The binder covers a patch of the target where an exposed tyrosine, a methionine and a lysine-bearing helix lie beside loops and a helix end rich in aspartate and glutamate. It is a mixed surface, part greasy and part strongly negative. The target is ribose-5-phosphate isomerase from the Parcubacteria group, an enzyme that interconverts ribose 5-phosphate and ribulose 5-phosphate. All structures and effects described here are computed by a structural model, not measured; they are likely but unverified.

Target sequence, numbered from its first residue: MLYLAADHAGFELKEKIKAFLKERGIAFEDMGAYSYDKDDDYPDFAYSAAKKVAENSDENRAIVICGSGIGVSITANKVKGVYCALVWNREVAKRVSEHNNNPNAIALPASYIDSAEAFAIVDIFLKPSSSLIPERHRRRFGKVREVESEII

Starting binder, a minibinder numbered the same way: MARFRGYRFYSAEELEEILEEALRLMRGIKSPEEARRFLERFLEERKVPPVEAEFMVNAVMSGASAESVRVQMENPLFRRRLRERYVERHLRRR

Backbone model:
Amino acid sequence: MLYLAADHAGFELKEKIKAFLKERGIAFEDMGAYSYDKDDDYPDFAYSAAKKVAENSDENRAIVICGSGIGVSITANKVKGVYCALVWNREVAKRVSEHNNNPNAIALPASYIDSAEAFAIVDIFLKPSSSLIPERHRRRFGKVREVESEII
Amino acid sequence: MARFRGYRFYSAEELEEILEEALRLMRGIKSPEEARRFLERFLEERKVPPVEAEFMVNAVMSGASAESVRVQMENPLFRRRLRERYVERHLRRR
Repeated sequence: MLYLAADHAGFELKEKIKAFLKERGIAFEDMGAYSYDKDDDYPDFAYSAAKKVAENSDENRAIVICGSGIGVSITANKVKGVYCALVWNREVAKRVSEHNNNPNAIALPASYIDSAEAFAIVDIFLKPSSSLIPERHRRRFGKVREVESEII
Repeated sequence: MARFRGYRFYSAEELEEILEEALRLMRGIKSPEEARRFLERFLEERKVPPVEAEFMVNAVMSGASAESVRVQMENPLFRRRLRERYVERHLRRR
């Protein structure tokens, strides 16, 4: 399942991504914000989406959005089993897709990308990768999991 | 505001159950406007606090599941902030 979350800075972009997904018949669930509220706080929405990803981290995915993407990325990564990548263009999105099943979330910086770039990033993130994962990437991600296990 | 005093505090799980019932009863409603009005009445009849009801209506009209609303309402900091903003809006105007 795909989960979407945004604070007020990402609200408009989230609504555009929802329309983009609906046009393509892609199922998703909106974890808020559900209305524009300039005083809302990004952790409230990013955490809720990240909790849903953690319930089935192999299958569930999230797109979390704020102004810079920084806060939602940090928040999502505090949830065990969630590996959120900050993605600001399609070239970075291709790097995320190379780590099959490892980055189960992306953070988008609504203040720094337009909707066309966001749609390209989303397409890449949701596309299954059949590429062989080089040993170096498997080894490095294994160390990320070890760090997670030793700290929390 | 007399209705303010009569509202009930529900657990997140109870709010999920209320929304599940509402969604079942709404299955035949095709108009978004009619669906919103039904849900608003349904929550008011159950004395859900107005700020929480507003959040839940906006969530459902945005396509959130009852489970997703429960996840949000399980966050006590978020829930407290909803209530604080309601008090600010109503006490400040008094």

In the starting model, binder helix 3 and the loop after it lie against target Tyr34 through Phe55, Ala59, Ser62 and Ala64. Binder Ser65 hydrogen-bonds to target Glu29. On binder helix 4, Ser68, Val71 and Gln72 meet target Glu29, Met31 and Ser48, while Glu67 and Glu74 form salt bridges with target Lys52 and Lys51. On binder helix 5, Phe78 packs against target Asp44, and Arg81 and Arg85 face target Asp39, Asp41 and Asp37. This design is the first template. Each variant is compared with the template of its moment, which changes only when a variant ranks better.

Variant 1: Ala59Tyr

The replacement sits in binder helix 3, where Ala59 packs its small methyl group against target Tyr34. Tyrosine puts a large aromatic ring in the same place. The variant ranks far worse than the template, which is kept. The model gives no placement of the binder that can be trusted, so new contacts cannot be read. A likely reason is size: the helix seems to lie too near Tyr34 for a bulky side chain.

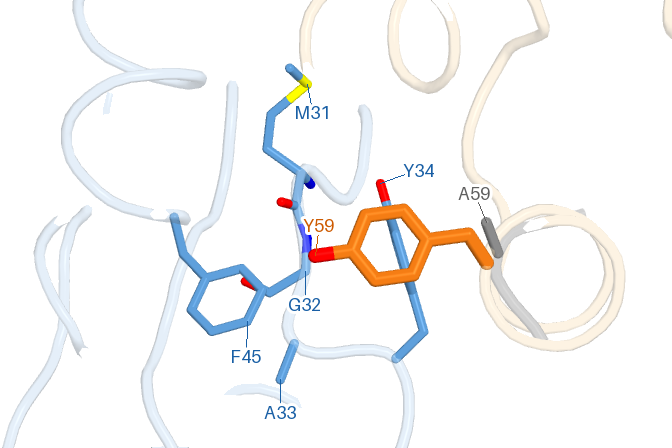
Ala59Tyr laid onto the earlier design's pose, near target Tyr34 and Met31, with the old side chain in gray, the new one in orange and the target's residues in blue. Each close-up shows one of several predicted models, with close polar atoms joined by dashes; the text goes by what most predictions agree on, which may be fewer bonds.

Variant 2: Ser68Gln

Ser68, on binder helix 4, hydrogen-bonds to target Glu29 and packs on Glu29 and Met31. Glutamine keeps a polar, uncharged side chain but makes it longer. Predicted binding is weaker, and the template stays unchanged. The modelled pose is too uncertain to show what Gln68 touches. Since polarity is preserved, the added length is the more probable problem.

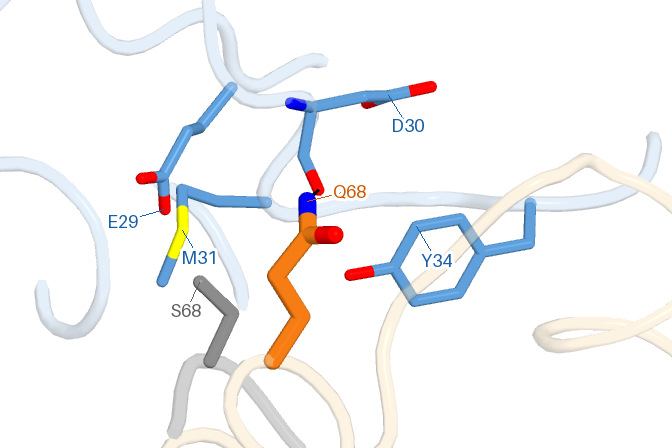
Ser68Gln beside target Glu29, Asp30, Met31 and Tyr34.

Variant 3: Phe78Pro

Phe78 belongs to binder helix 5 and rests its ring against target Asp44. Proline removes the ring and also lacks the backbone NH that helices use for their internal hydrogen bonds. In the prediction this variant comes out far behind, and it is not carried forward. No dependable interface is modelled. Loss of the hydrophobic side chain, strain on the helix, or both could explain the drop.

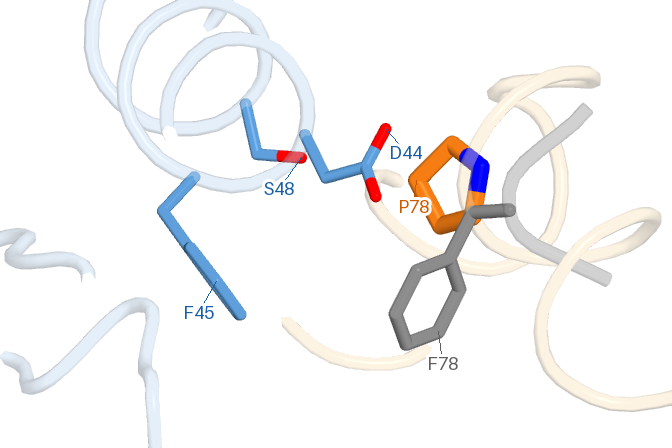
Phe78Pro near target Asp44, Phe45 and Ser48.

Variant 4: Ser62Gly/Gln72Arg

Two binder positions change together. Ser62, in helix 3, packs on target Tyr34 and hydrogen-bonds through its backbone to target Lys18. Gln72, in helix 4, uses its side chain to hydrogen-bond to the backbone of target Met31 and to Ser48. Glycine strips the first side chain away; arginine makes the second longer and positively charged. The pair is predicted to diminish binding by a large margin, so both replacements are dropped. The binder's position becomes unreliable in the model, and the contacts do not reveal which replacement does the harm.

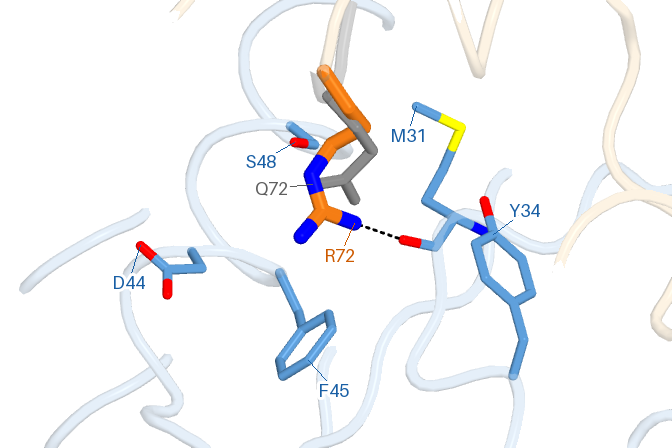
Gln72Arg, one of the paired replacements, near target Met31, Tyr34, Asp44, Phe45 and Ser48.

Variant 5: Ser68Tyr/Val71Met

Both replacements are on binder helix 4. Ser68 hydrogen-bonds to target Glu29 and packs on Glu29 and Met31, while Val71 packs on target Met31 and Ser48. Tyrosine is a much larger residue than serine, and methionine is longer and more flexible than valine. By the score, the variant is far inferior to the template, which remains in place. The model cannot settle how the binder sits. Crowding is a reasonable inference because both side chains grow, but the blame cannot be divided between them.

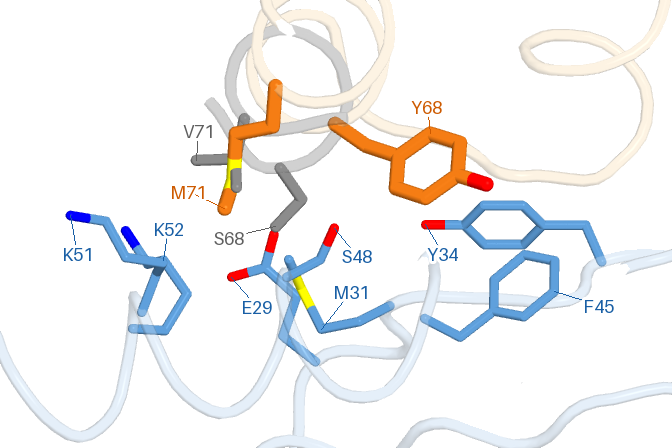
Ser68Tyr and Val71Met facing target Glu29, Met31, Tyr34, Phe45, Ser48, Lys51 and Lys52.

Variant 6: Phe78Asp

This replacement returns to binder helix 5, where Phe78 packs on target Asp44. Aspartate exchanges a large hydrophobic ring for a short, negatively charged group. The variant ranks far worse, and the template keeps Phe78. Again the predicted pose is not firm enough to list contacts. Placing a negative charge next to the target's own aspartate, while giving up hydrophobic contact, probably accounts for the loss.

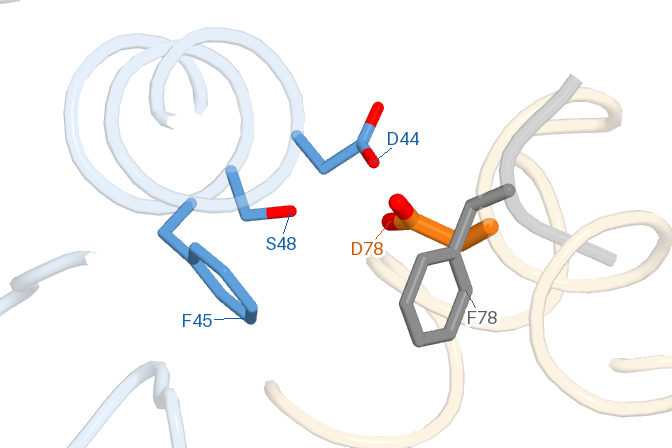
Phe78Asp near target Asp44, Phe45 and Ser48.

Variant 7: Tyr10Val

Tyr10 lies in a binder loop and has no lasting contact with the target. Valine is smaller, loses the aromatic ring and hydroxyl, and stays hydrophobic. The variant and the template are about level in the prediction, so Tyr10 is retained. Val10 makes no lasting target contact either, although binder Gln72 now also packs on target Met31. The near-tie is in keeping with a position away from the interface.

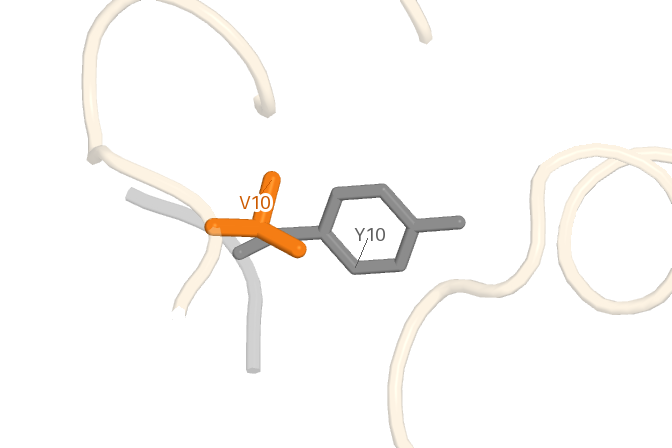
Tyr10Val, with no target residue close enough to be drawn.

Variant 8: Arg81Lys

Arg81, on binder helix 5, forms a salt bridge with target Asp41 and hydrogen-bonds through its side chain to the backbone of target Asp39. Lysine keeps the positive charge but carries it on a simple amine. Predicted binding is essentially unchanged, and arginine stays in the template. Lys81 forms salt bridges with target Asp41 and Asp44 but no longer has the hydrogen bond to Asp39. Either basic residue seems to suit this acidic area, with one contact gained as another is lost.

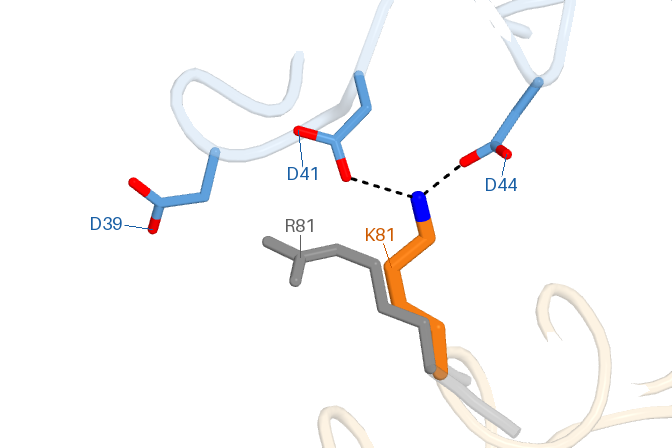
Arg81Lys among target Asp39, Asp41 and Asp44.

Variant 9: Gln72Asn

Gln72 of binder helix 4 hydrogen-bonds to the backbone of target Met31 and to target Ser48. Asparagine carries the same amide group on a side chain one carbon shorter. The variant is predicted to boost binding by a large margin and becomes the new template. Asn72 keeps both hydrogen-bonding partners and adds target Tyr34. The shorter amide probably suits this polar pocket better than the longer one.

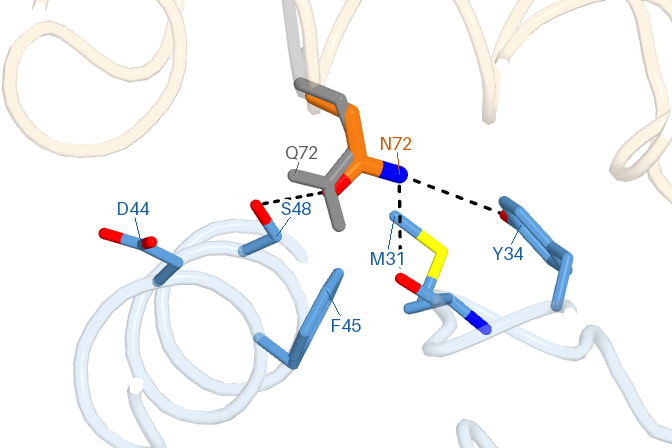
Gln72Asn near target Met31, Tyr34, Asp44, Phe45 and Ser48.

Variant 10: Phe78Leu

With Asn72 now in the template, binder Phe78 packs on both target Asp44 and Phe45. Leucine removes the aromatic ring but preserves a hydrophobic side chain. This variant ranks better than the template and replaces it, so Leu78 joins Asn72. Leu78 packs on the same target residues, and neighboring binder Leu77 gains contact with target Asp44. Binder Glu74 loses its salt bridge with target Lys51. A smaller hydrophobic group appears sufficient here, though the contacts alone do not fully explain the gain.

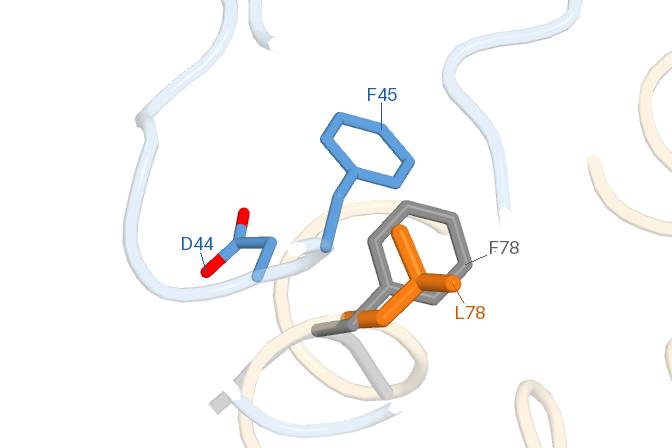
Phe78Leu against target Asp44 and Phe45.

Variant 11: Met1Gly

Met1 starts the binder chain, in a loop with no lasting target contact. Glycine removes its whole side chain. The score barely separates this variant from the template, and Met1 stays. Gly1 likewise has no lasting contact with the target. A residue this remote from the interface would be expected to have little direct influence.

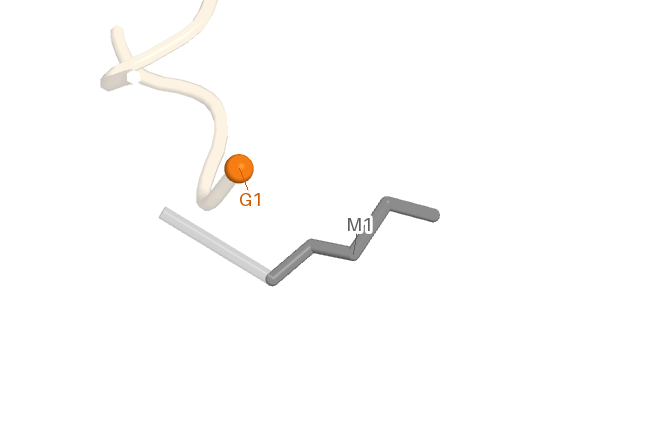
Met1Gly, with the old binder laid onto the new pose and no target residue close enough to be drawn.

Variant 12: Phe55His/Ser68Ala

Phe55, on binder helix 3, packs on target Tyr34. Ser68, on helix 4, packs on target Met31 and hydrogen-bonds to target Glu29. Histidine is a smaller, more polar aromatic residue than phenylalanine; alanine is small and cannot make serine's side-chain hydrogen bond. Together they come out ahead in the prediction, and both are carried forward. His55 still packs on Tyr34, while Ala68 packs on Glu29 and Met31. Preserved packing may offset the lost hydrogen bond, but the improvement cannot be assigned to either replacement.

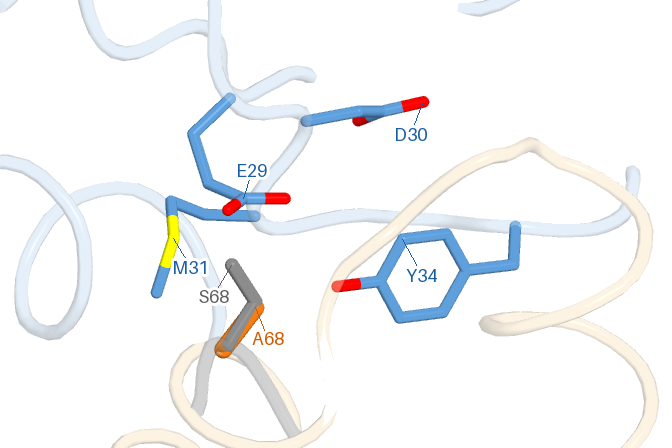
Ser68Ala, one of the paired replacements, near target Glu29, Asp30, Met31 and Tyr34.

Variant 13: Leu78Asp

The template's Leu78 packs on target Asp44 and Phe45 from binder helix 5. Aspartate again tests a negative charge at this position, now in the improved background. Predicted binding is much weaker, and Leu78 is kept. Asp78 has only marginal contact with Asp44 and Phe45. Binder Arg81 gains a salt bridge with target Asp44 but loses its hydrogen bond to the backbone of Asp39, and binder Asn72 loses those to the Met31 backbone and Ser48. Charge repulsion and lost hydrophobic packing are the likely causes.

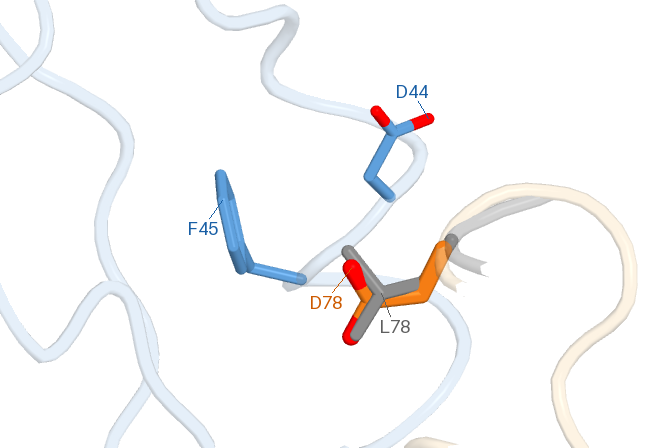
Leu78Asp near target Asp44 and Phe45.

Variant 14: Ala64Val

Ala64 is in the binder loop between helices 3 and 4 and packs on target Tyr34. Valine is also hydrophobic, but bulkier. The variant ranks worse, leaving alanine in the template. Val64 itself reaches both target Asp30 and Tyr34, yet binder Ser62 loses its packing on Tyr34 and its backbone hydrogen bond to target Lys18. The extra bulk may gain local contact at the expense of its neighbor.

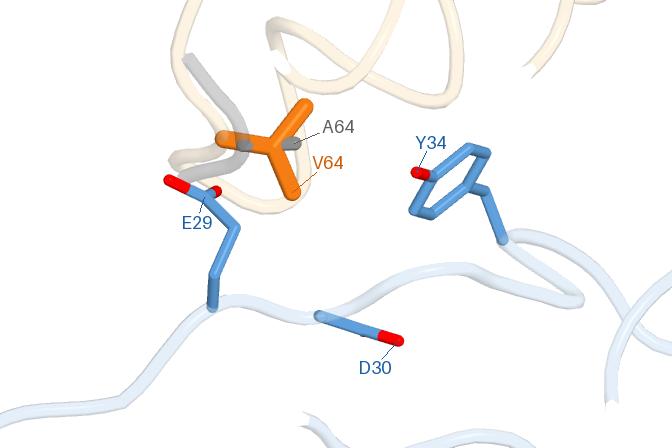
Ala64Val near target Glu29, Asp30 and Tyr34.

Variant 15: Asn58Gly/Glu67Leu

Asn58, in binder helix 3, packs on target Tyr34. Glu67, in helix 4, forms a salt bridge with target Lys52, although target Glu55 places a like charge nearby. Glycine removes the first side chain, and leucine replaces the second's charge with a hydrophobic group. The pair is inferior by the score and is not adopted. Gly58 scarcely meets Tyr34, and Leu67 has only slight contact with Lys52. Lost packing and a lost charge pair both fit the result, but their shares remain unknown.

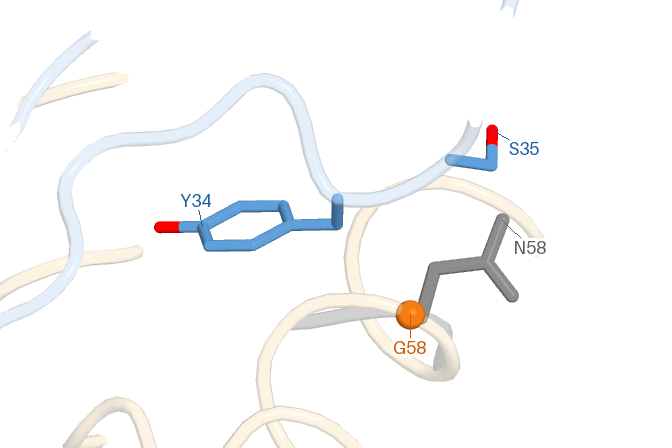
Asn58Gly, one of the paired replacements, near target Tyr34 and Ser35.

Variant 16: Ala59Arg

Ala59 still packs on target Tyr34 from binder helix 3. Arginine is long and positively charged, unlike the tyrosine tried here before. The variant falls far behind the template in the prediction, and Ala59 remains. No trustworthy pose emerges. Bulk is the feature shared by both replacements at this position, so limited space is the simplest inference.

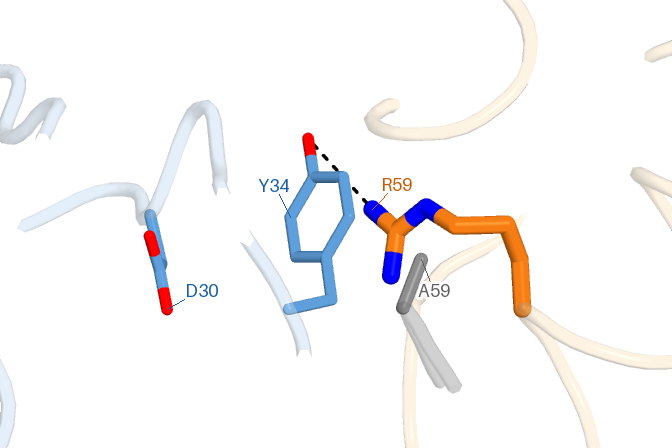
Ala59Arg near target Asp30 and Tyr34.

The resulting design

The best design overall is the template formed by Phe55His/Ser68Ala, which also carries Gln72Asn and Phe78Leu. It ranks far better than the starting binder, and its interface is modelled with confidence. Whether it binds in reality is unknown.

Final binder sequence: MARFRGYRFYSAEELEEILEEALRLMRGIKSPEEARRFLERFLEERKVPPVEAEHMVNAVMSGASAEAVRVNMENPLLRRRLRERYVERHLRRR

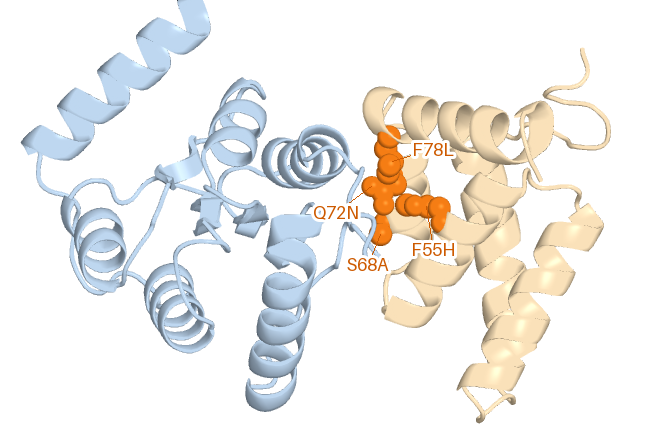
The whole final complex, with the target in pale blue, the binder in pale orange and the side chains that differ from the start as orange spheres.

What this surface favors

Around target Tyr34, the predictions favor close packing by small residues. Binder position 59 should stay alanine, since both larger side chains tried there rank far worse, and alanine is also preferred to valine at position 64. His55 and Asn58 pack on the same tyrosine, but their individual value is untested.

Near target Glu29 and Met31, binder position 68 appears to want a small side chain. Glutamine ranks worse than serine, and tyrosine fares badly in a pair, while alanine belongs to a favorable pair. At position 72, a short, neutral amide is the best-supported choice: asparagine reaches Met31, Tyr34 and Ser48. Arginine there was tried only alongside Ser62Gly, so its own effect is uncertain.

Opposite target Asp44 and Phe45, position 78 needs a hydrophobic side chain, with leucine preferred to phenylalanine. Aspartate and proline should be avoided. Nearby, a basic residue at position 81 suits the target's aspartates, whether arginine or lysine, and Arg85 pairs with target Asp37. Glu67 complements target Lys52, though its replacement was tested only in a pair.

Overall, the predictions favor small side chains where the helices lie close, a compact amide at the polar center, a hydrophobic contact beside Asp44, and positive charge toward the acidic loop. They warn against added bulk at positions 59 and 64 and negative charge at position 78.